Editing a nanobody against a TfoX N-terminal domain-containing protein

The target is a TfoX N-terminal domain-containing protein from Aurantimonadaceae: MDEAFLRDLFRSVPDVTIRRLFGGQGIYSRGHILALVIRGSLYLKGDAESEFLYVGAGLERWSYQRTGMAPVNMPYWRFPEDAFDDPDEAERWIAVADAAARRSARAEDKGDRTASGRKARGRPAGKARRLASSR

The starting nanobody, numbered sequentially along its chain, is: QVQLVESGGGLVQVGGSLRLSCVVSGSISRILAGGWYRQAPGKRREMVADIYSSGDTYYAGSVKGRFTISRDNAKKTSYLQMNNVKPEDTGVYYCRLLSAYLYWGQGTQVTVSS

This is the structural model for those sequences.
């Protein structure tokens, strides 16, 4: 995905860097990853506290499966397609991802061995709600 | 319904101190992050300080060491302690709250005078 486009999309968070990863791109803010581009699709980082927003909006969770193994669900959910053209929606979802990235970084800094993305089995889906900004 | 009400803005002399407050009214189920943002005339709104549900904090480089964000969950209140203020700290300060929705306050003016 074009880097100038990604930098503009993520303008609401500070210190954005984009690094090539095997098979795609990682988007970092303040040194911590908050998004992935995989096969041209953008995915946002989540965690146990934020998962209900992604699930409630019906967004697909990124997973991969090696032959003969159970699927591995990664802590990343599809960026909403309608948010690409809606700056307020993009800011909302990026803020959700940024908060999840900051929580994960703190846990690792404190020596917490909870692996990012290794959560309990699926939680009950929260009711879908549109994120809103007040002005 | 949820409302964020800022207070504590006003005129402050260079090198002085000011404490901003943001009171949350209404029912919020999950708070993922809180923060303070500011906007000077003719500039974009910029992050000043964030506080995450973990208690971890982050500051813009221009305010680090001078400003402190904190919260009092029992009072549903966020604070920004502004010390050693500079002319470039002048602007409208907004509190922000991220939960199921992204909420903004109406803003409070801070003016730093020489």
């Amino acid at each position: 995905m074009d880097e100038a486009f990604l930098r503009d999309l993520f303008r609401s968070v500070p210190d954005v860097t984009i690094r090539r990863l095997f098979g795609g791109q990682g988007i970092y803010s303040r040194g911590h990853i908050l998004a992935l581009v995989i096969r041209g699709s953008l995915y946002l980082k989540g965690d146990a506290e934020s998962e209900f927003l992604y699930v409630g909006a019906g967004l697909e969770r990124w997973s991969y499966q090696r032959t003969g193994m159970a699927p591995v669900n990664m802590p990343y959910w599809r960026f909403p397609e309608d948010a690409f053209d809606d700056p307020d929606e993009a800011e909302r979802w990026i803020a959700v991802a940024d908060a999840a990235a900051r929580r994960s970084a703190r846990a690792e800094d404190k020596g917490d061995r909870t692996a990012s993305g290794r959560k309990a089995r699926g939680r009950p889906a929260g009711k879908a709600r549109r994120l809103a900004s007040s002005r | 319904q949820v409302q964020l009400v800022e207070s504590g803005g006003g005129l402050v002399q260079v090198g002085g101190s000011l404490r901003l407050s943001c009171v949350v009214s209404g029912s919020i189920s999950r708070i993922l992050a809180g923060g303070w943002y500011r906007q000077a005339p003719g500039k974009r709104r910029e992050m000043v300080a964030d506080i995450y549900s973990s208690g971890d904090t982050y500051y813009a480089g221009s305010v680090k060491g001078r400003f402190t964000i904190s919260r009092d969950n029992a009072k549903k209140t966020s604070y920004l302690q502004m010390n050693n203020v500079k002319p470039e700290d002048t602007g409208v300060y907004y509190c922000r709250l991220l939960s199921a929705y992204l909420y903004w306050g109406q803003g409070t003016q801070v003016t730093v005078s020489s």

Every structure and every effect on binding described here is computed, not measured.

Trial 1. The edit p.Tyr58Asp in the binder's CDR2 is predicted to favor binding greatly. Tyr58 only grazes target Arg30 and Arg102, whereas Asp58 forms salt bridges with both. A negative charge between two arginines likely explains the gain, even though binder Asp56 loses its salt bridge to target Arg106. This variant becomes the parent sequence.

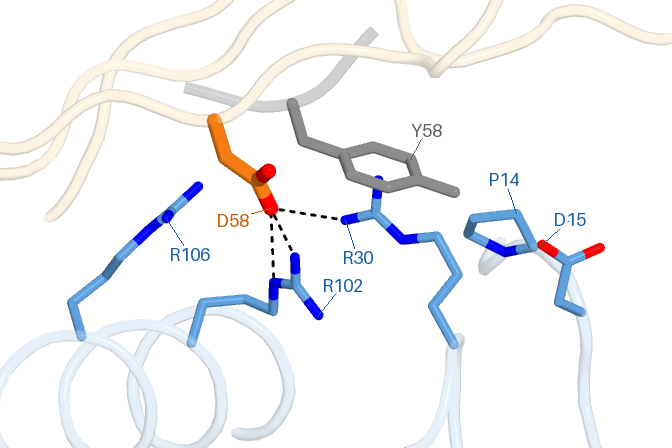
The p.Tyr58Asp edit near target Arg30, Arg102 and Arg106, with the old side chain gray, the new one orange and target residues blue. These views use one predicted model apiece and draw its polar contacts as dashes; the text goes by what most predictions agree on, which may be fewer bonds.

Trial 2. Where p.Ser53Tyr is made in CDR2, predicted affinity falls sharply. Ser53 hydrogen-bonds to target Glu49, and with tyrosine there the binder cannot be placed reliably. The ring may be too bulky for a site that suits a small hydroxyl. The parent sequence stays.

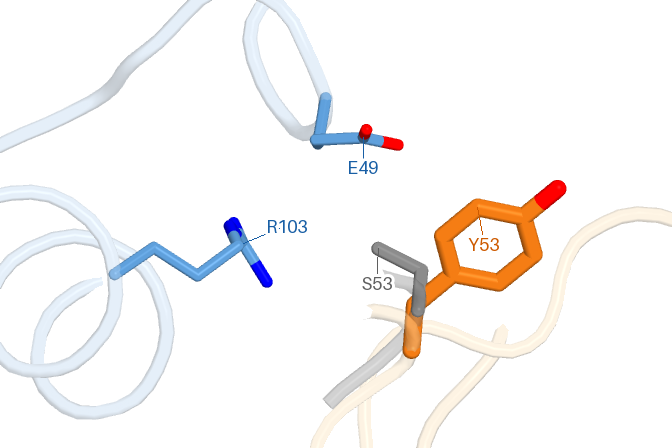
The p.Ser53Tyr edit with target Glu49 and Arg103.

Trial 3. For the variant with p.Asp56Ser in CDR2 and p.Ala100Arg in CDR3, modelled binding strength stays about level. Ser56 still rests against target Arg106 but lacks the aspartate's salt bridge to Lys110. Arg100 keeps the alanine's backbone hydrogen bond to target Arg92 and adds packing against Leu53. A loss and a gain may cancel, and neither edit is kept.

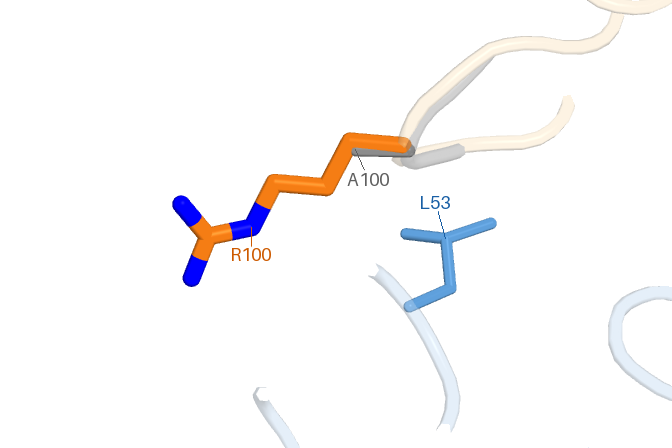
The p.Ala100Arg edit with target Leu53.

Trial 4. My prediction is that p.Asp56Thr with p.Asp58Glu, both in CDR2, weakens binding. Thr56 gives up the contacts with target Arg106 and Lys110. Glu58 pairs with target Arg102 but no longer with Arg30, which hydrogen-bonds to binder Tyr52 as the pose shifts. The longer acid may fit the arginines less well, although either edit could be responsible. The parent sequence is unchanged.

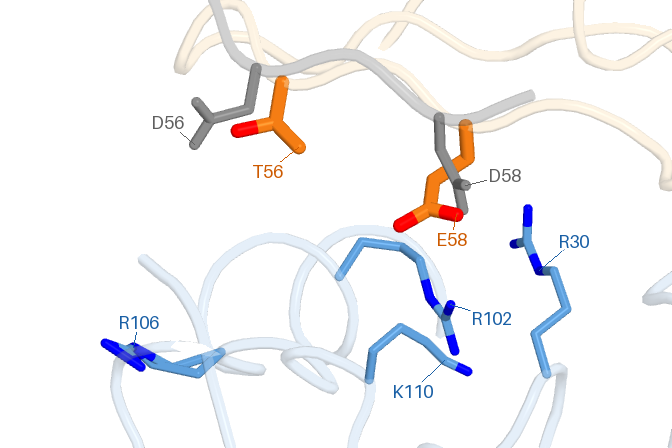
The p.Asp58Glu and p.Asp56Thr edits with target Arg30, Arg102, Arg106 and Lys110.

Trial 5. The edit p.Tyr101Gly in CDR3 has a roughly neutral influence on computed binding. Both the parent's tyrosine and the glycine merely brush target Arg92, so the ring appears to contribute little. The edit is not carried forward.

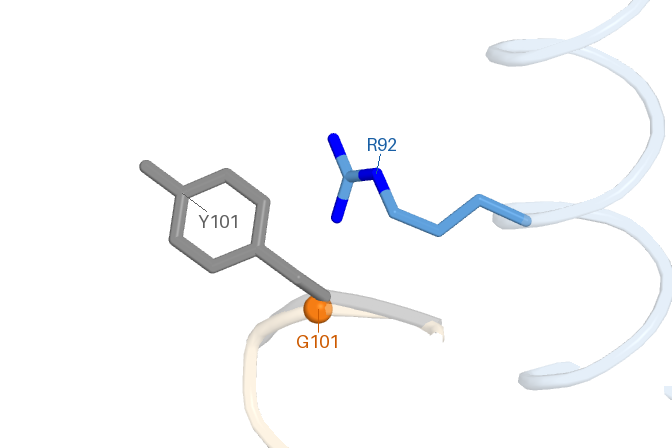
The p.Tyr101Gly edit with target Arg92.

Trial 6. Where p.Leu98Asp, p.Ala100Thr and p.Tyr101Leu are made in CDR3, expected affinity drops steeply. In the parent sequence, Leu98 lies against target Ala95 and Val96, the Ala100 backbone bonds to target Arg92, and Tyr101 grazes that same arginine. The variant has no dependable pose. A charge placed on a nonpolar patch is a plausible cause, but it is not tested alone. All three edits are dropped.

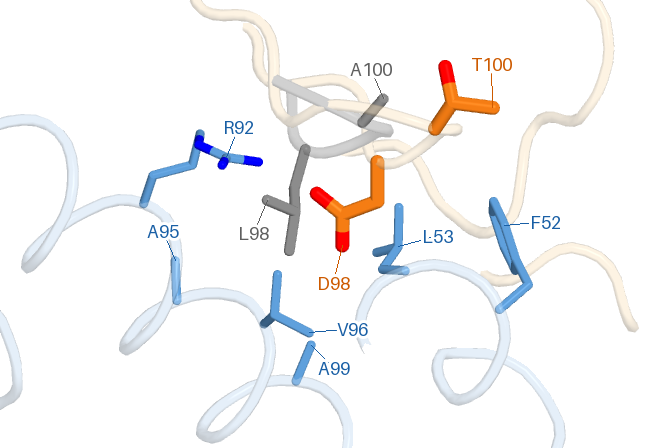
The p.Ala100Thr and p.Leu98Asp edits with target Leu53, Arg92, Ala95 and Val96.

Trial 7. For the variant with p.Thr57Ile in CDR2 and p.Ala100Arg in CDR3, predicted binding strength grows. Thr57 makes a backbone hydrogen bond to target Arg106, which Ile57 only touches lightly here. Arg100 keeps the backbone bond to target Arg92 and again reaches Leu53, probably using the nonpolar stem of its long side chain. That packing may help, though the credit cannot be divided between the edits. Both enter the parent sequence.

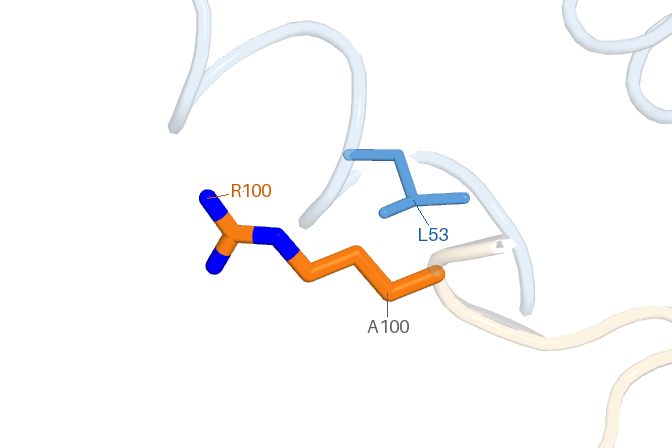
The p.Ala100Arg edit beside target Leu53.

Trial 8. I expect that p.Asp50Glu and p.Tyr52Asp in CDR2, with p.Leu98Phe in CDR3, weaken binding greatly. Beforehand, Asp50 skims target Arg30, Tyr52 lies on target Ala99 and Arg102, and Leu98 covers target Ala95 and Val96. Afterward, the binder's placement is uncertain. Losing the tyrosine ring or crowding the leucine's site could each spoil the fit. The parent sequence stays.

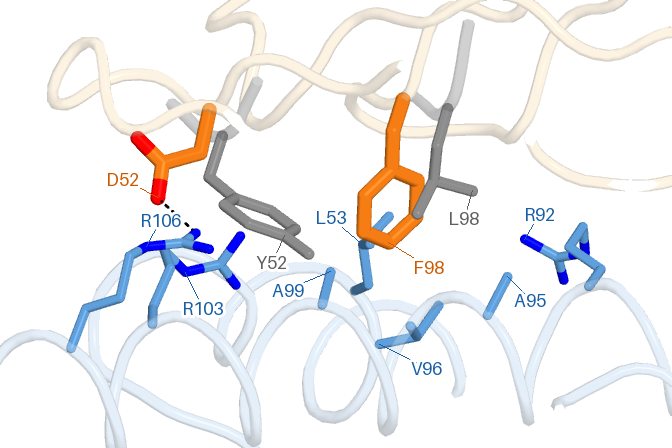
The p.Leu98Phe and p.Tyr52Asp edits with target Ala95, Val96, Ala99 and Arg103.

Trial 9. The edit p.Arg96Leu in CDR3 is predicted to disfavor binding strongly. Arg96 has only marginal contact with target Ala95, yet the variant yields no reliable complex. The contacts do not explain this; the arginine may support the binder's own loop. The edit is discarded.

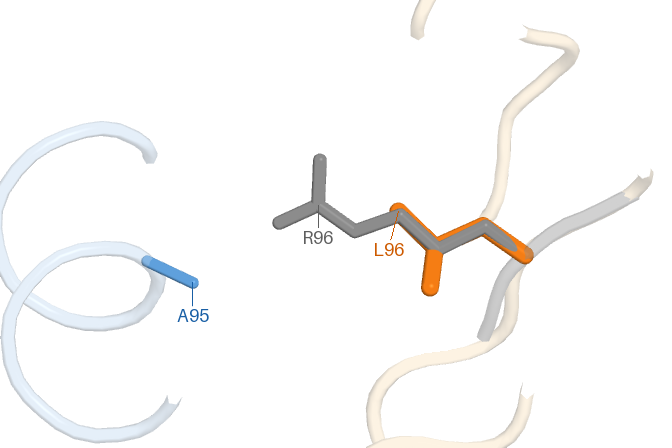
The p.Arg96Leu variant overlaid on the parent's pose, with target Ala95.

Trial 10. Where p.Ser54Asn in CDR2 is made with p.Ser99Ala and p.Tyr101Gly in CDR3, modelled affinity climbs. Before and after, binder position 54 packs against target Arg103, while positions 99 and 101 just brush target Leu53 and Arg92, respectively. These unchanged contacts do not explain the gain. Although p.Tyr101Gly is about neutral alone in trial 5, no single edit can be credited. All three join the parent sequence.

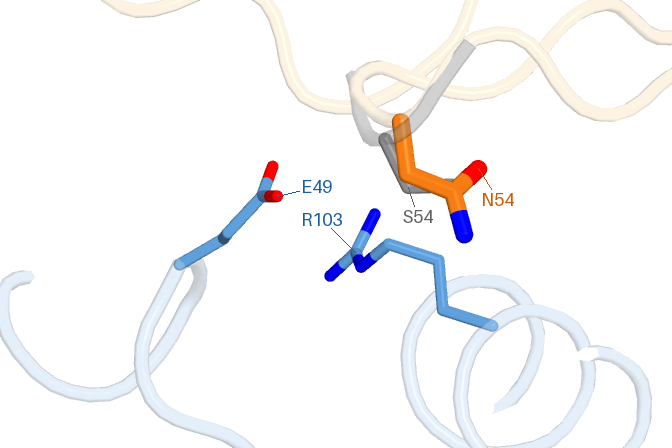
The p.Ser54Asn edit with target Glu49 and Arg103.

Trial 11. For the p.Leu102Pro variant, computed binding strength shrinks drastically. Leu102 in CDR3 sits against target Glu91 and Arg92, and the proline variant has no trustworthy pose. Proline has less reach and constrains the backbone, so it may both remove packing and distort the loop. Leu102 is retained.

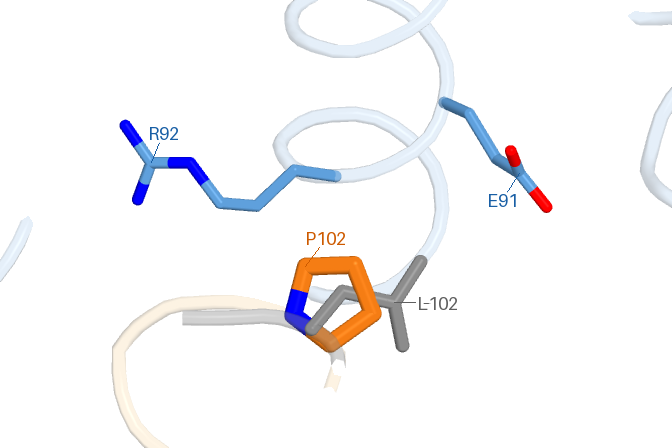
The p.Leu102Pro variant overlaid on the parent's pose, with target Glu91 and Arg92.

Trial 12. My prediction is that p.Asp58Ser in CDR2 weakens binding. Asp58 now forms salt bridges with target Arg30, Arg102 and Arg106, while serine offers only a hydrogen bond to Arg102. Together with trial 1, this suggests that a neutral side chain is a poor substitute for the charge. Asp58 stays.

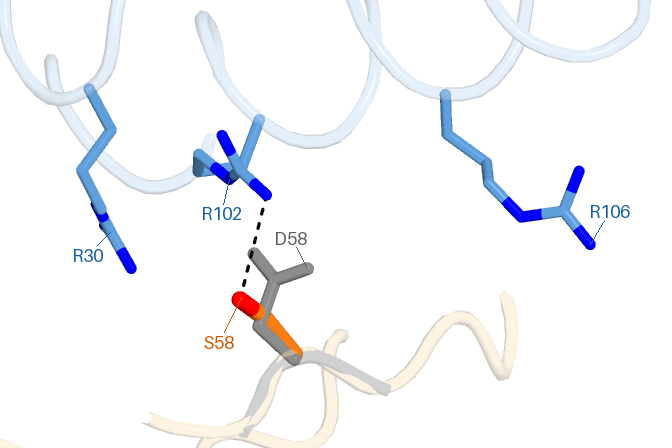
The p.Asp58Ser edit with target Arg30, Arg102 and Arg106.

Trial 13. Together, p.Tyr52Trp, p.Asn54Arg and p.Ile57Gln in CDR2 heavily disfavor predicted binding. Trp52 extends the tyrosine's packing on target Ala99 and Arg102 to Arg103 and Arg106. Arg54 trades packing on target Arg103 for a salt bridge to Glu49. Gln57 lacks the backbone hydrogen bond to target Arg106 that Ile57 makes in the current parent sequence, and binder Leu32 and Ser53 lose their hydrogen bonds to target Arg103. The new contacts seem not to repay the broken bonds, and the edits are dropped.

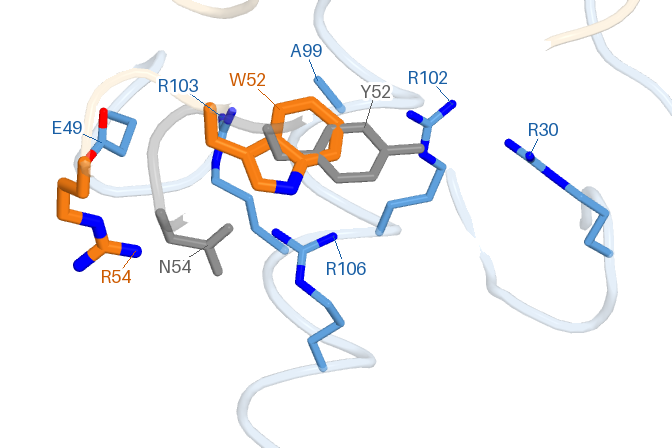
The p.Tyr52Trp and p.Asn54Arg edits with target Glu49, Ala99, Arg102, Arg103 and Arg106.

Trial 14. Where p.Arg100Gly is made in CDR3, expected affinity declines. Glycine preserves the backbone hydrogen bond to target Arg92 but loses the packing against Leu53. The arginine side chain therefore appears useful, though glycine's flexibility may also carry a cost. Arg100 stays.

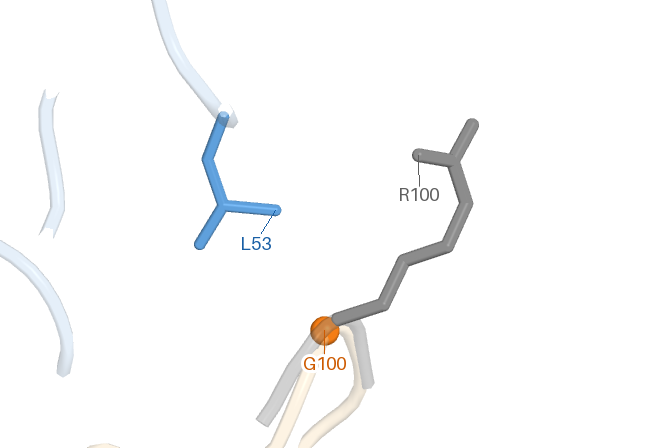
The p.Arg100Gly edit with target Leu53.

Trial 15. For the variant with p.Arg30Tyr in CDR1 and p.Tyr59Leu in CDR2, modelled binding strength shrinks greatly. Binder position 30 rests on target Phe52 with either side chain, and position 59 has no stable target contact in either form. Binder Ser53 loses its hydrogen bond to target Arg103, which may contribute. Binder Arg44 also ceases to sit near the like charge of target Arg11, which should if anything help, so the contacts explain the drop only partly. Neither edit is kept.

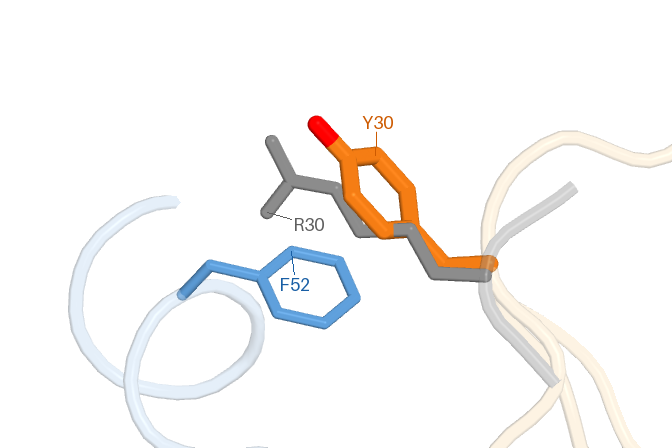
The binder's p.Arg30Tyr edit with target Phe52.

Trial 16. I expect that p.Ala33Leu in CDR1, with p.Ser53Gly and p.Asp58Leu in CDR2, weakens binding severely. In the parent sequence, Ala33 grazes target Ala99, Ser53 bonds to target Glu49 and Arg103, and Asp58 pairs with the target's arginine cluster. The variant cannot be placed with confidence. Removing the hydroxyl and the charge probably hurts, and Leu33 may add crowding. The parent sequence stays.

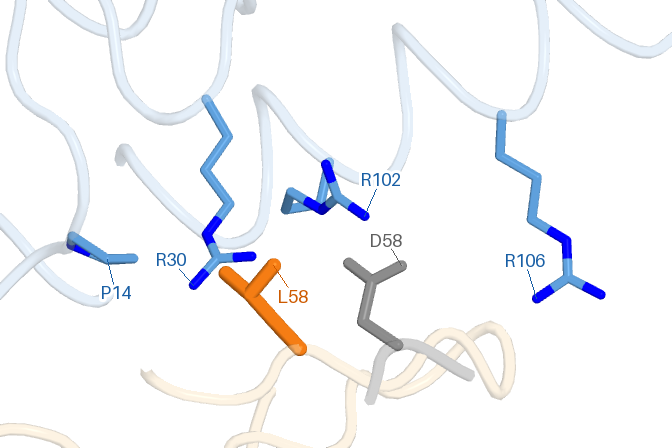
The p.Asp58Leu edit with target Pro14, Arg30, Arg102 and Arg106.

The best design is that of trial 10, predicted to bind far better than the start and with a confidently modelled interface. It carries p.Ser54Asn, p.Thr57Ile, p.Tyr58Asp, p.Ser99Ala, p.Ala100Arg and p.Tyr101Gly: QVQLVESGGGLVQVGGSLRLSCVVSGSISRILAGGWYRQAPGKRREMVADIYSNGDIDYAGSVKGRFTISRDNAKKTSYLQMNNVKPEDTGVYYCRLLARGLYWGQGTQVTVSS

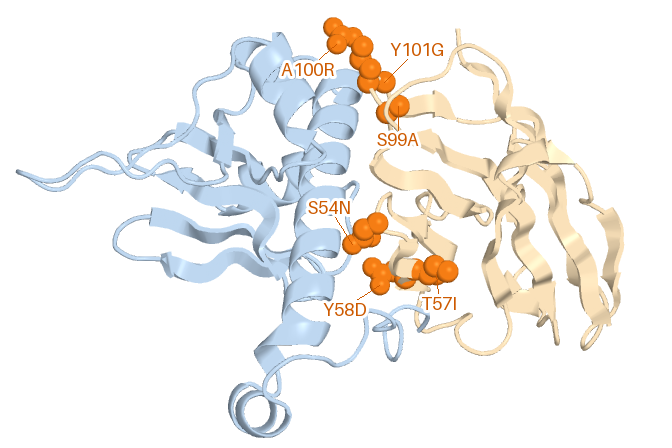
The final complex, with the target pale blue, the binder pale orange and side chains that differ from the start as orange spheres.

The predictions favor a binder that meets this target's positive charges with short acids in CDR2. The clearest case is Asp58, facing target Arg30, Arg102 and Arg106, while Asp56 pairs with target Lys110. They also favor a small hydrogen-bonding residue at binder position 53, facing target Glu49 and Arg103, a long side chain such as Arg100 to reach target Leu53, and Leu102 against target Glu91 and Arg92. Aromatic Tyr52 and nonpolar Leu98 cover the target's helical surface around Ala95, Val96 and Ala99, though their importance is inferred only from combined edits.

The predictions disfavor removing the charge at binder position 58, a bulky ring at 53, glycine at 100, proline at 102, and leucine in place of Arg96, despite that arginine's scant contact. They also disfavor the combinations that break hydrogen bonds to target Arg103, even when larger side chains add contacts elsewhere.